Interviewer: The target is a DinB family protein from Mucilaginibacter, possibly a single domain of it.

Target sequence: MKAELIAQYKAGLKMLADVVEKCPGSLWANNEYESAYWRIAYHALFYTSFYLAGSPDVFIPWEKHRLNYNFMGPVAHDNQPIVVTDIYTKAEILAYTETIANSLESQVEDTKYNELCGFNWVPLSRFGLHLYTIRHLQHHVGQLTERLHQVGIKGVKWER

Starting binder, a 64-residue minibinder: RLLEEIKDLENLASKSSDFDEAGAYLYELKKEIKSGDKSDEELAKKIKEVAEKIEKYTGDKDEY

Predicted structure:
Amino acid sequence: MKAELIAQYKAGLKMLADVVEKCPGSLWANNEYESAYWRIAYHALFYTSFYLAGSPDVFIPWEKHRLNYNFMGPVAHDNQPIVVTDIYTKAEILAYTETIANSLESQVEDTKYNELCGFNWVPLSRFGLHLYTIRHLQHHVGQLTERLHQVGIKGVKWER
Amino acid sequence: RLLEEIKDLENLASKSSDFDEAGAYLYELKKEIKSGDKSDEELAKKIKEVAEKIEKYTGDKDEY
């Protein structure tokens, strides 16, 4: 199970990297969308990293994480506006993607898949959380791929 | 005390269509409680606002 999970995480992360690399500069921070391209990419990576940590007590945010940048939408859960002062660059997002990919061997355990995951609000087994996390990552890859298609960019490399 | 209220909110968040983001926000709020940098009154206000938002996304007002 561990090897197959790591392979699927890597496939999703490679496809995310591909849609990031292919994004034209005019689309990266385009505000015509409810959530900008870069923000969806970061959101997908944040929750991949968050759930891979195995519990919130072990999670260490990315060194460049900024408060509330992981959320989509205009306000946080305390009703304060989400203020975006700086936008992550493609290079920063690609480096974060690689950091997560390099952590997979240590973060995907090979036992106790049927036990409840370490996130109290997530009613899934450890195995279920891995499947959920991969599905969530690929969902956003699909979102970003479609934005590329809308501006005539094709050829996102499918990973197995 | 405040941490116990967060645990109740985690259970509520598990039923929300927004559970990823609600859970991540509660994680940050736990860190603020443990750090002691903010007053209990400020933190209690934030907890109340989070609870209201989670209920909005669960549709649990149809349940009353």
């Amino acid at each position: 199970m561990k090897a197959e999970l790591i392979a699927q995480y890597k496939a999703g992360l490679k496809m995310l990297a591909d849609v990031v690399e292919k994004c034209p500069g005019s689309l990266w921070a385009n505000n015509e969308y409810e959530s900008a391209y870069w923000r969806i990419a970061y959101h997908a990576l944040f929750y991949t990293s968050f759930y891979l940590a195995g519990s919130p007590d072990v999670f260490i945010p990315w060194e460049k994480h900024r408060l509330n940048y992981n959320f989509m939408g205009p306000v946080a859960h305390d009703n304060q506006p989400i203020v975006v002062t700086d936008i992550y660059t493609k290079a920063e997002i690609l480096a974060y993607t690689e950091t997560i990919a390099n952590s997979l061997e240590s973060q995907v355990e090979d036992t106790k898949y049927n036990e409840l995951c370490g996130f109290n609000w997530v009613p899934l087994s450890r195995f279920g959380l891995h499947l959920y996390t991969i599905r969530h990552l690929q969902h956003h890859v699909g979102q970003l791929t479609e934005r590329l298609h809308q501006v005539g960019i094709k050829g996102v490399k499918w990973e197995r | 005390r405040l941490l116990e209220e967060i645990k109740d909110l985690e259970n509520l968040a598990s039923k929300s269509s927004d559970f990823d983001e609600a859970g991540a926000y509660l994680y940050e709020l736990k860190k603020e409680i443990k750090s002691g940098d903010k007053s209990d009154e400020e933190l209690a206000k934030k907890i109340k606002e989070v609870a209201e938002k989670i209920e909005k996304y669960t549709g649990d007002k149809d349940e009353y």

What is the site like?

Designer: Target helices supply aromatics such as Tyr47, Phe50, Tyr51 and Tyr132, flanked by loops bearing Phe71, His77, Asp78, Asn120 and Trp121. The binder's second helix lies across the site, with its first and third at the edges. All structures and binding effects here are predictions, not experimental findings.

Interviewer: Take binder substitutions Phe19→Ser and Glu21→Asn. Are they predicted to make a stronger binder, a weaker one, or no change?

Designer: Much weaker, with no reliable docking. Phe19 rests against target Trp121, Val122 and Tyr132, which serine is probably too small to cover, though the Glu21 substitution could also contribute.

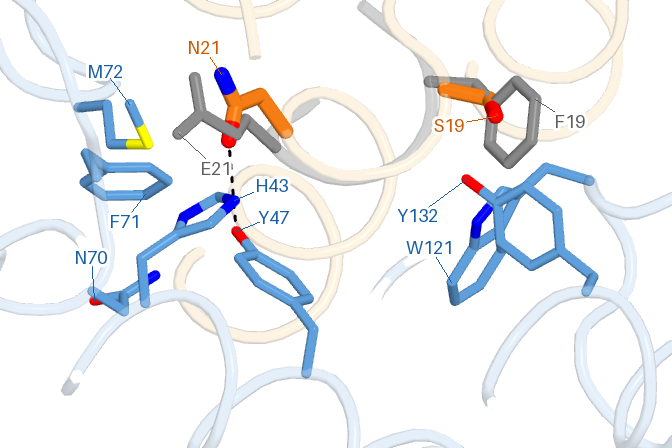
Glu21→Asn and Phe19→Ser near target Tyr47, Phe71, Trp121 and Tyr132, with old side chains gray, new ones orange and target residues blue. Dashes in these pictures mark polar contacts in a single prediction; the text goes by what most predictions agree on, which may be fewer bonds.

Interviewer: True or false: Glu21→Asn, Ala22→Phe and Tyr25→Phe would cost predicted binding.

Designer: False; it gains, becoming the incumbent, the design to beat. On the second helix, Asn21 trades a hydrogen bond to the target's Met72 backbone for one to Tyr47. Phe22 leans on target His77, which alanine hardly reaches, while Phe25 keeps tyrosine's packing without its bond to Asp78. Better coverage of His77 may help, but the substitutions share the credit.

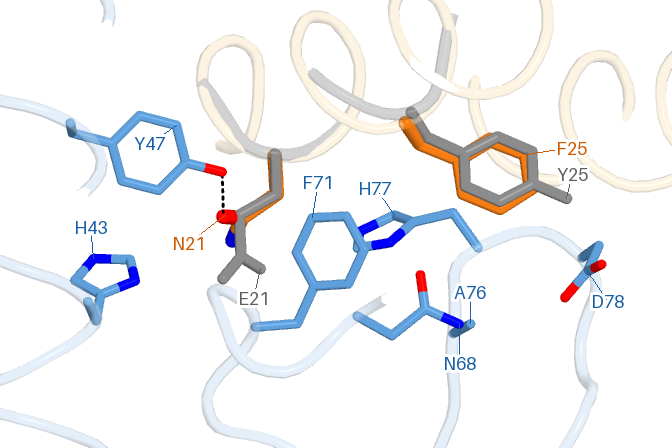
Glu21→Asn and Tyr25→Phe with target Tyr47, Phe71, His77 and Asp78.

Interviewer: Is the Phe19→Tyr, Asp20→Glu, Asn21→Asp variant expected to be stronger or weaker than the incumbent?

Designer: Far weaker, without a dependable pose. Asp20 and Asn21 hydrogen-bond to target Tyr47, Tyr51 and Tyr132 between them. Extra length, charge and a hydroxyl may crowd that network.

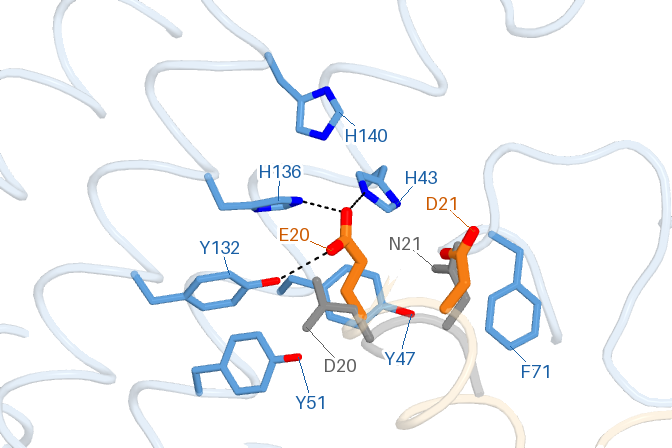
Asp20→Glu and Asn21→Asp among target Tyr47, Tyr51 and Tyr132.

Interviewer: Suppose we introduce Tyr27→Trp and Lys53→Asn. What happens to binding?

Designer: Predicted binding increases, and both carry forward. Tyrosine touches target Phe50, Pro56 and Phe59; tryptophan's larger ring adds Phe46, Pro61 and a hydrogen bond to Pro56's backbone. On the third helix, Asn53 replaces packing against target His77 with a bond to its backbone. Either could help.

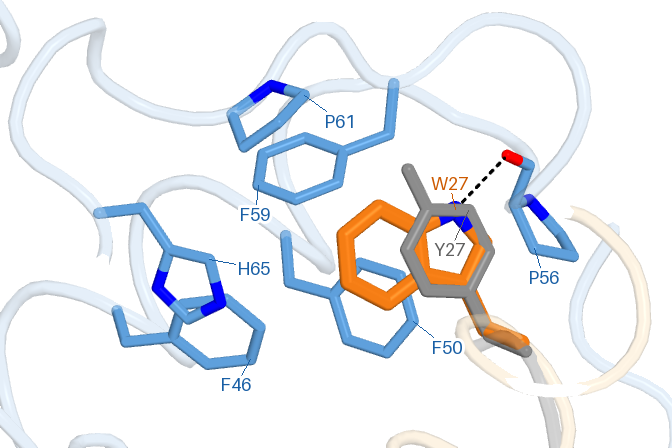
Tyr27→Trp among target Phe46, Phe50, Pro56, Phe59 and Pro61.

Interviewer: Which direction does predicted affinity move with Glu10→Lys, Trp27→Met and Glu28→Leu?

Designer: Sharply downward, with no trustworthy placement. Methionine probably underfills Trp27's pocket, while lysine reverses the charge where Glu10 bonds to target Asn120.

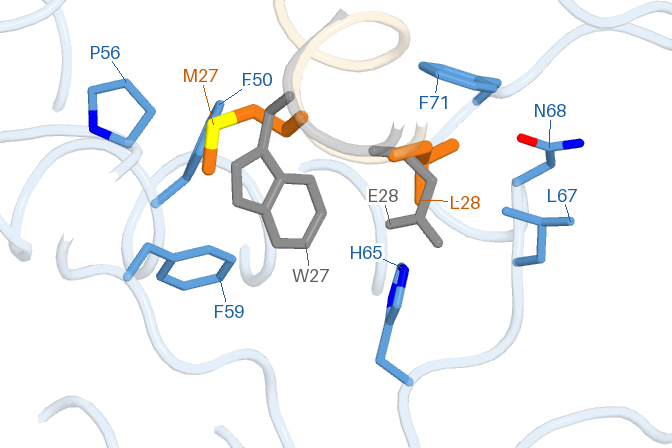
Trp27→Met and Glu28→Leu, overlaid on the earlier pose, near target Phe50, Phe59 and Leu67.

Interviewer: Classify Asn11→Gln with Glu28→Thr: stronger, weaker or unchanged?

Designer: Essentially unchanged in the prediction, so the incumbent stays. Either amide only grazes target Asn120, and threonine loosens Glu28's contact with target Leu67, which apparently matters little.

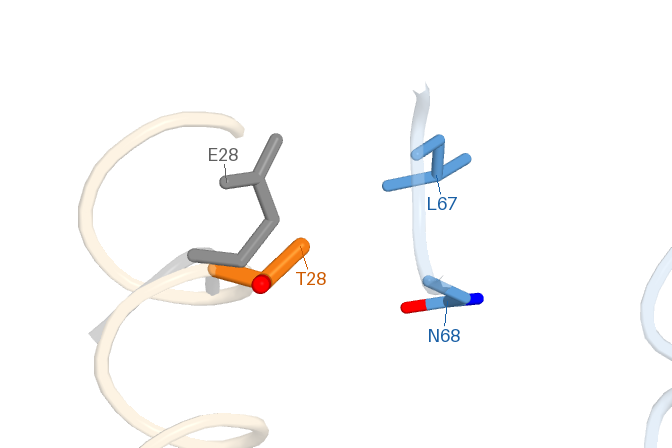
Glu28→Thr beside target Leu67 and Asn68.

Interviewer: True or false: Glu49→Arg and Val50→Ile would sacrifice some binding.

Designer: True, binding is predicted to fall. On the third helix, Arg49 bonds to the target's Asp78 backbone but gives up Asn79. Ile50, though larger than valine, scarcely meets target His77, suggesting a poorer fit.

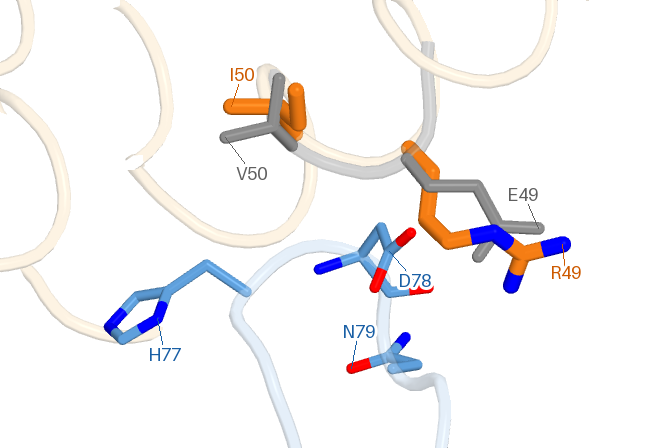
Glu49→Arg and Val50→Ile beside target His77, Asp78 and Asn79.

Interviewer: Does Ser14→Tyr, Gly23→Met and Trp27→Leu give a stronger or weaker binder?

Designer: A far weaker one, as modelled. Leu27 retains only target Phe50 and Pro56. Tyr14 and Met23 both meet target Trp121, perhaps displacing binder Glu10, which loses that contact and its Asn120 bond.

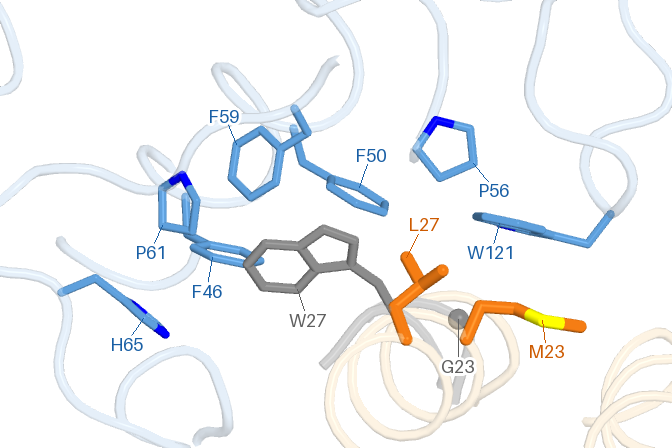
Trp27→Leu and Gly23→Met with target Phe50, Pro56 and Trp121.

Interviewer: What happens with Phe19→Val and Ala24→Leu?

Designer: Predicted binding decreases greatly. Val19 touches target Trp121 instead of Val122 and Tyr132, and Leu24 exchanges target Tyr47 and Phe71 for Phe50. The first helix loses contacts too, suggesting that bulk at the snug Ala24 position shifts the binder.

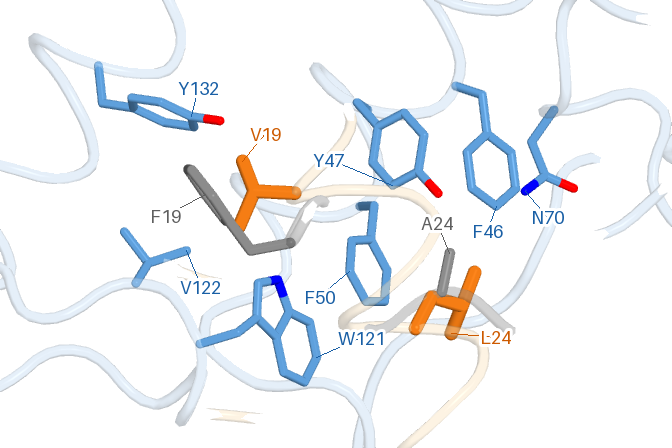
Ala24→Leu and Phe19→Val near target Phe46, Tyr47, Trp121 and Tyr132.

Interviewer: Which way does affinity go with Lys7→Pro and Asn21→Gln?

Designer: Downward, by prediction. The longer Gln21 reaches the target's Met72 backbone but forfeits the Tyr47 bond. Lys7 hardly contacts the target, although proline could disturb the first helix.

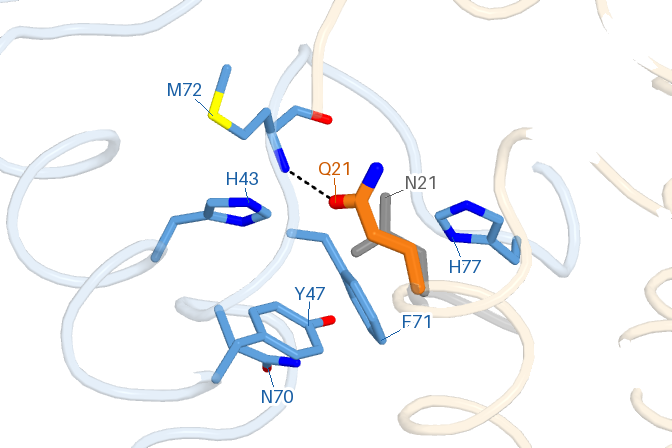
Asn21→Gln with target His43, Tyr47, Met72 and His77.

Interviewer: Where do Asn11→Leu and Asp18→Gln belong: stronger, weaker or no change?

Designer: Predicted weaker. Position 11 still skims target Asn120, and loop residue 18 still bonds to target His77. Binder Lys30 loses its salt bridge to target Asp57, but the local contacts offer no explanation.

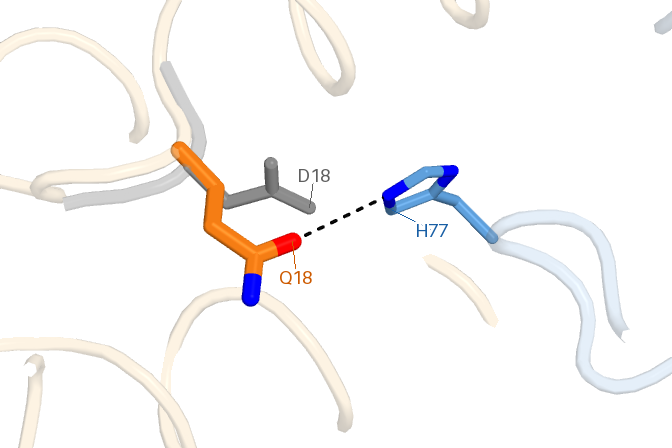
Asp18→Gln beside target His77.

Interviewer: True or false: Glu10→Asp, Glu28→Asp and Asn53→Gln would cost binding.

Designer: True, with a large predicted loss. The shorter Asp10 loses the hydrogen bond to target Asn120 and contact with Trp121. Asp28 pulls back from target Leu67, and Gln53 drops both of asparagine's bonds. Length seems to matter even when chemistry is preserved.

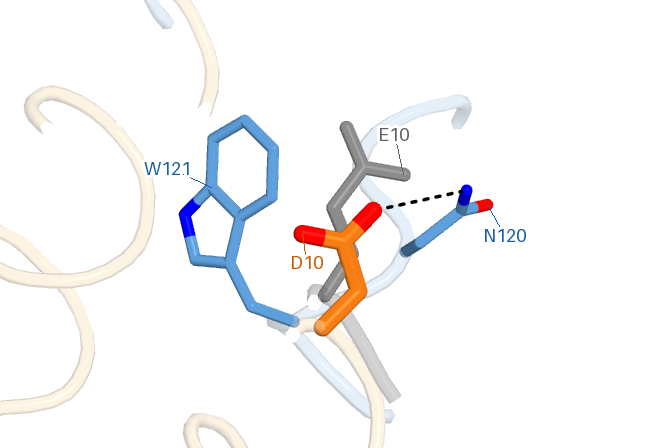
Glu10→Asp beside target Asn120 and Trp121.

Interviewer: Is Asn21→Glu, Phe22→Ala and Phe25→Tyr stronger or weaker than the incumbent?

Designer: Predicted far weaker. These reversions bring hydrogen bonds to target His43, Met72 and Asp78, but surrender Asn21's bond to Tyr47 and Phe22's cover over His77. Binder Ala24 loses packing too, so close fit may outweigh additional polar bonds.

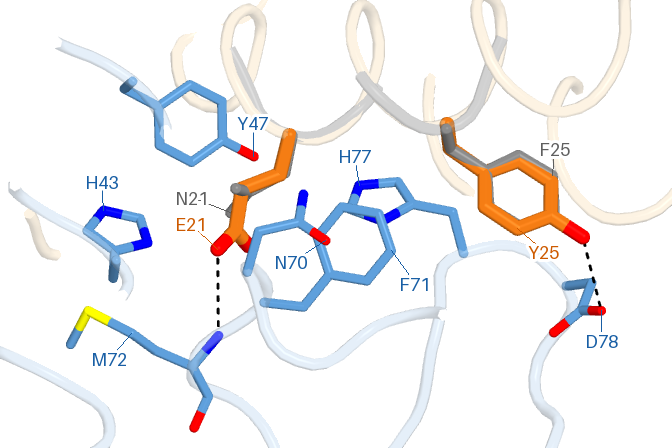
Asn21→Glu and Phe25→Tyr with target His43, Tyr47, Phe71 and Asp78.

Interviewer: If we introduce Asp20→Ile and Glu28→Phe, what follows?

Designer: Computed binding decreases. Ile20 still sits among the target's tyrosines, but its side chain cannot hydrogen-bond. Phe28 moves from target Leu67 to Phe46, Pro61 and His65, possibly competing with binder Trp27, which loses Phe46.

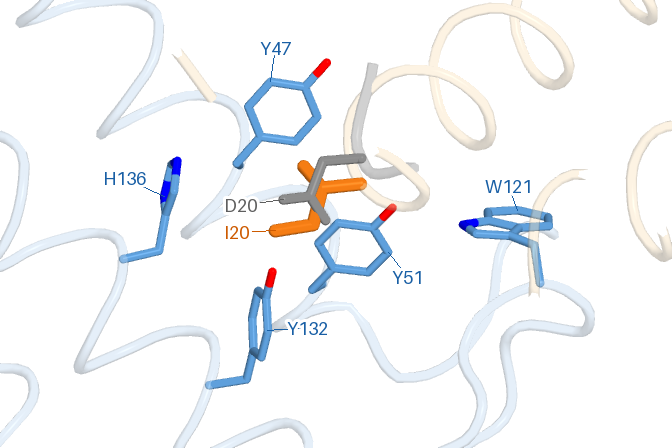
Asp20→Ile among target Tyr47, Tyr51, Tyr132 and His136.

Interviewer: Where does affinity head with Glu10→Val and Phe19→Ile?

Designer: Steeply downward in the prediction, with no convincing pose. Valine cannot reproduce Glu10's bond to target Asn120, and branched isoleucine may fit target Val122 and Tyr132 less well than a flat ring.

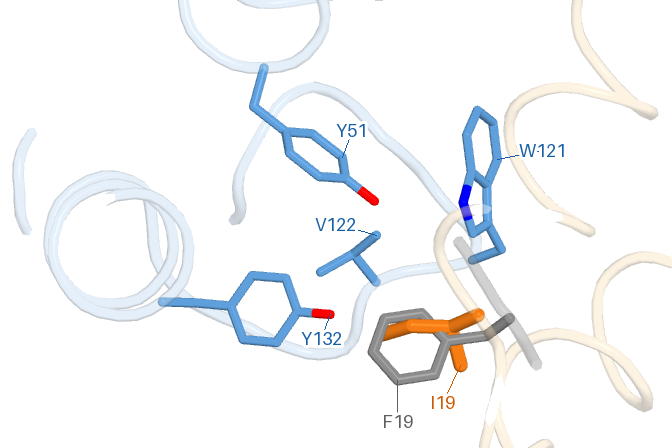
Phe19→Ile near target Trp121, Val122 and Tyr132.

Interviewer: Sort Ser14→Ala, Lys30→Ala and Asn53→Lys: stronger, weaker or unchanged?

Designer: Much weaker, as computed. Ala14 keeps contact with target Trp121, but Ala30 abandons the Asp57 salt bridge. Lys53 swaps bonds to target His77 and Asn79 for one to Ala76's backbone. Those polar losses seem the likelier cause.

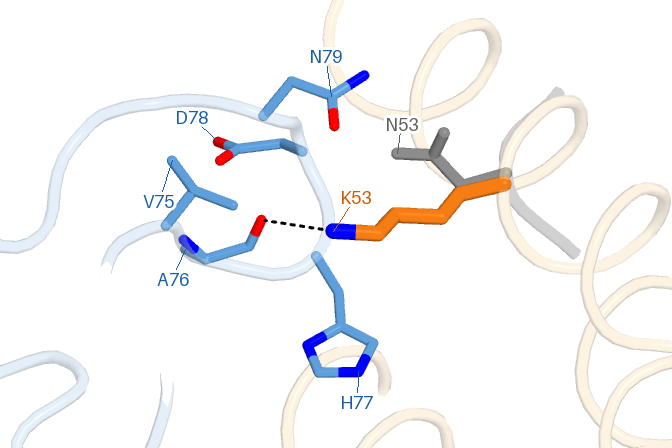
Asn53→Lys beside target Ala76, His77 and Asn79.

Interviewer: True or false: Asn11→Phe and Ser14→Ala would reduce binding.

Designer: False; predicted binding rises, making this the incumbent. Phe11 lies against target Asn120, which asparagine only brushes, and Ala14, like serine, meets Trp121. A more nonpolar first helix may suit this loop, though neither substitution is isolated.

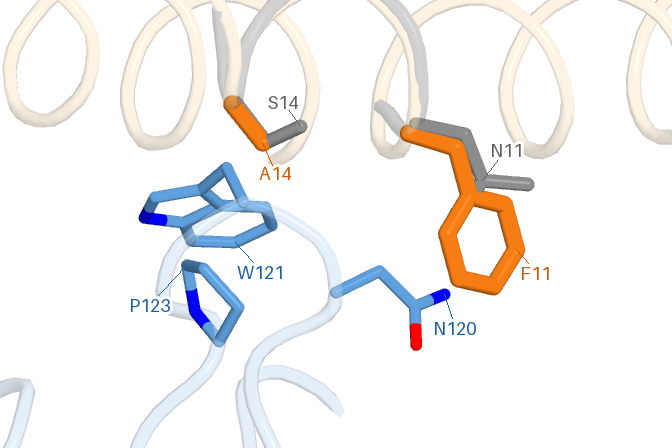
Ser14→Ala and Asn11→Phe beside target Asn120, Trp121 and Pro123.

Interviewer: Is Phe11→Tyr with Ala13→Glu stronger or weaker?

Designer: Far weaker, by prediction. Tyr11 still meets target Asn120, while Glu13 presses on Trp121, which alanine barely reaches. Charge against that ring may be unfavorable, and binder Asp20 and Ala24 each lose a contact, hinting at a shift.

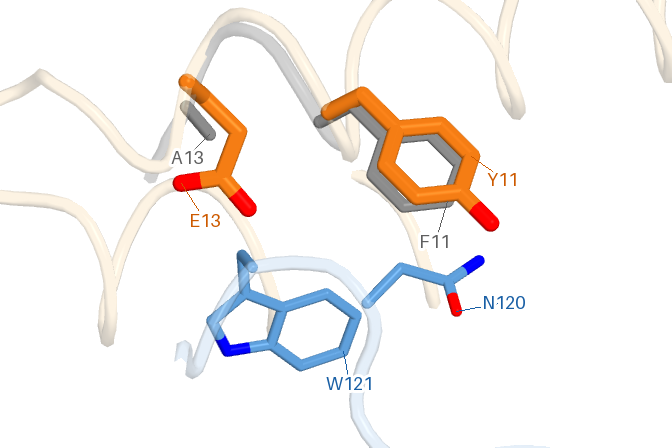
Phe11→Tyr and Ala13→Glu beside target Asn120 and Trp121.

Interviewer: Which design comes out best?

Designer: The one carrying Phe11, Ala14, Asn21, Phe22, Phe25, Trp27 and Asn53. It has a confidently modelled interface and is predicted to bind far better than the start.

Final sequence: RLLEEIKDLEFLAAKSSDFDNFGAFLWELKKEIKSGDKSDEELAKKIKEVAENIEKYTGDKDEY

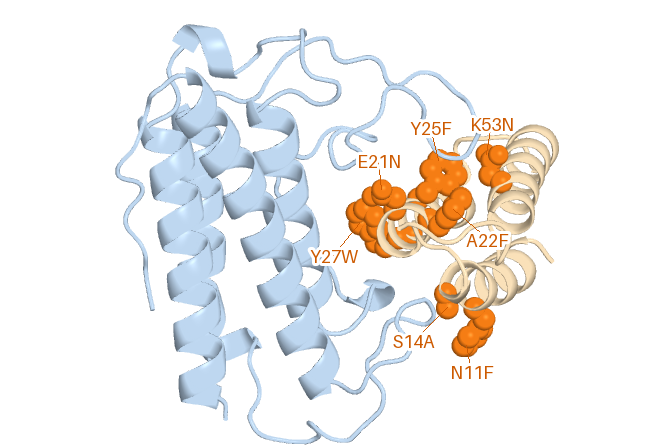
The final complex, with the target pale blue, the binder pale orange and side chains differing from the start as orange spheres.

Interviewer: What does this target want from a binder?

Designer: The predictions favor a closely fitted second helix: Phe19 against target Val122 and Tyr132, short polar Asp20 and Asn21 bonding to the target's tyrosines, small Ala24, Phe22 and Phe25 over target His77, and Trp27 filling the pocket around target Phe50. At the edges, they favor Glu10, Phe11 and Ala14 along the target's Asn120–Trp121 loop, Lys30 opposite target Asp57, and Asn53 bonding to target His77 and Asn79.

Since substitutions come in groups, individual preferences are inferred. They argue against replacing Phe19, shrinking Trp27, enlarging Ala24, putting charge at binder position 13, or changing the reach of the polar side chains at 10, 20, 21 and 53.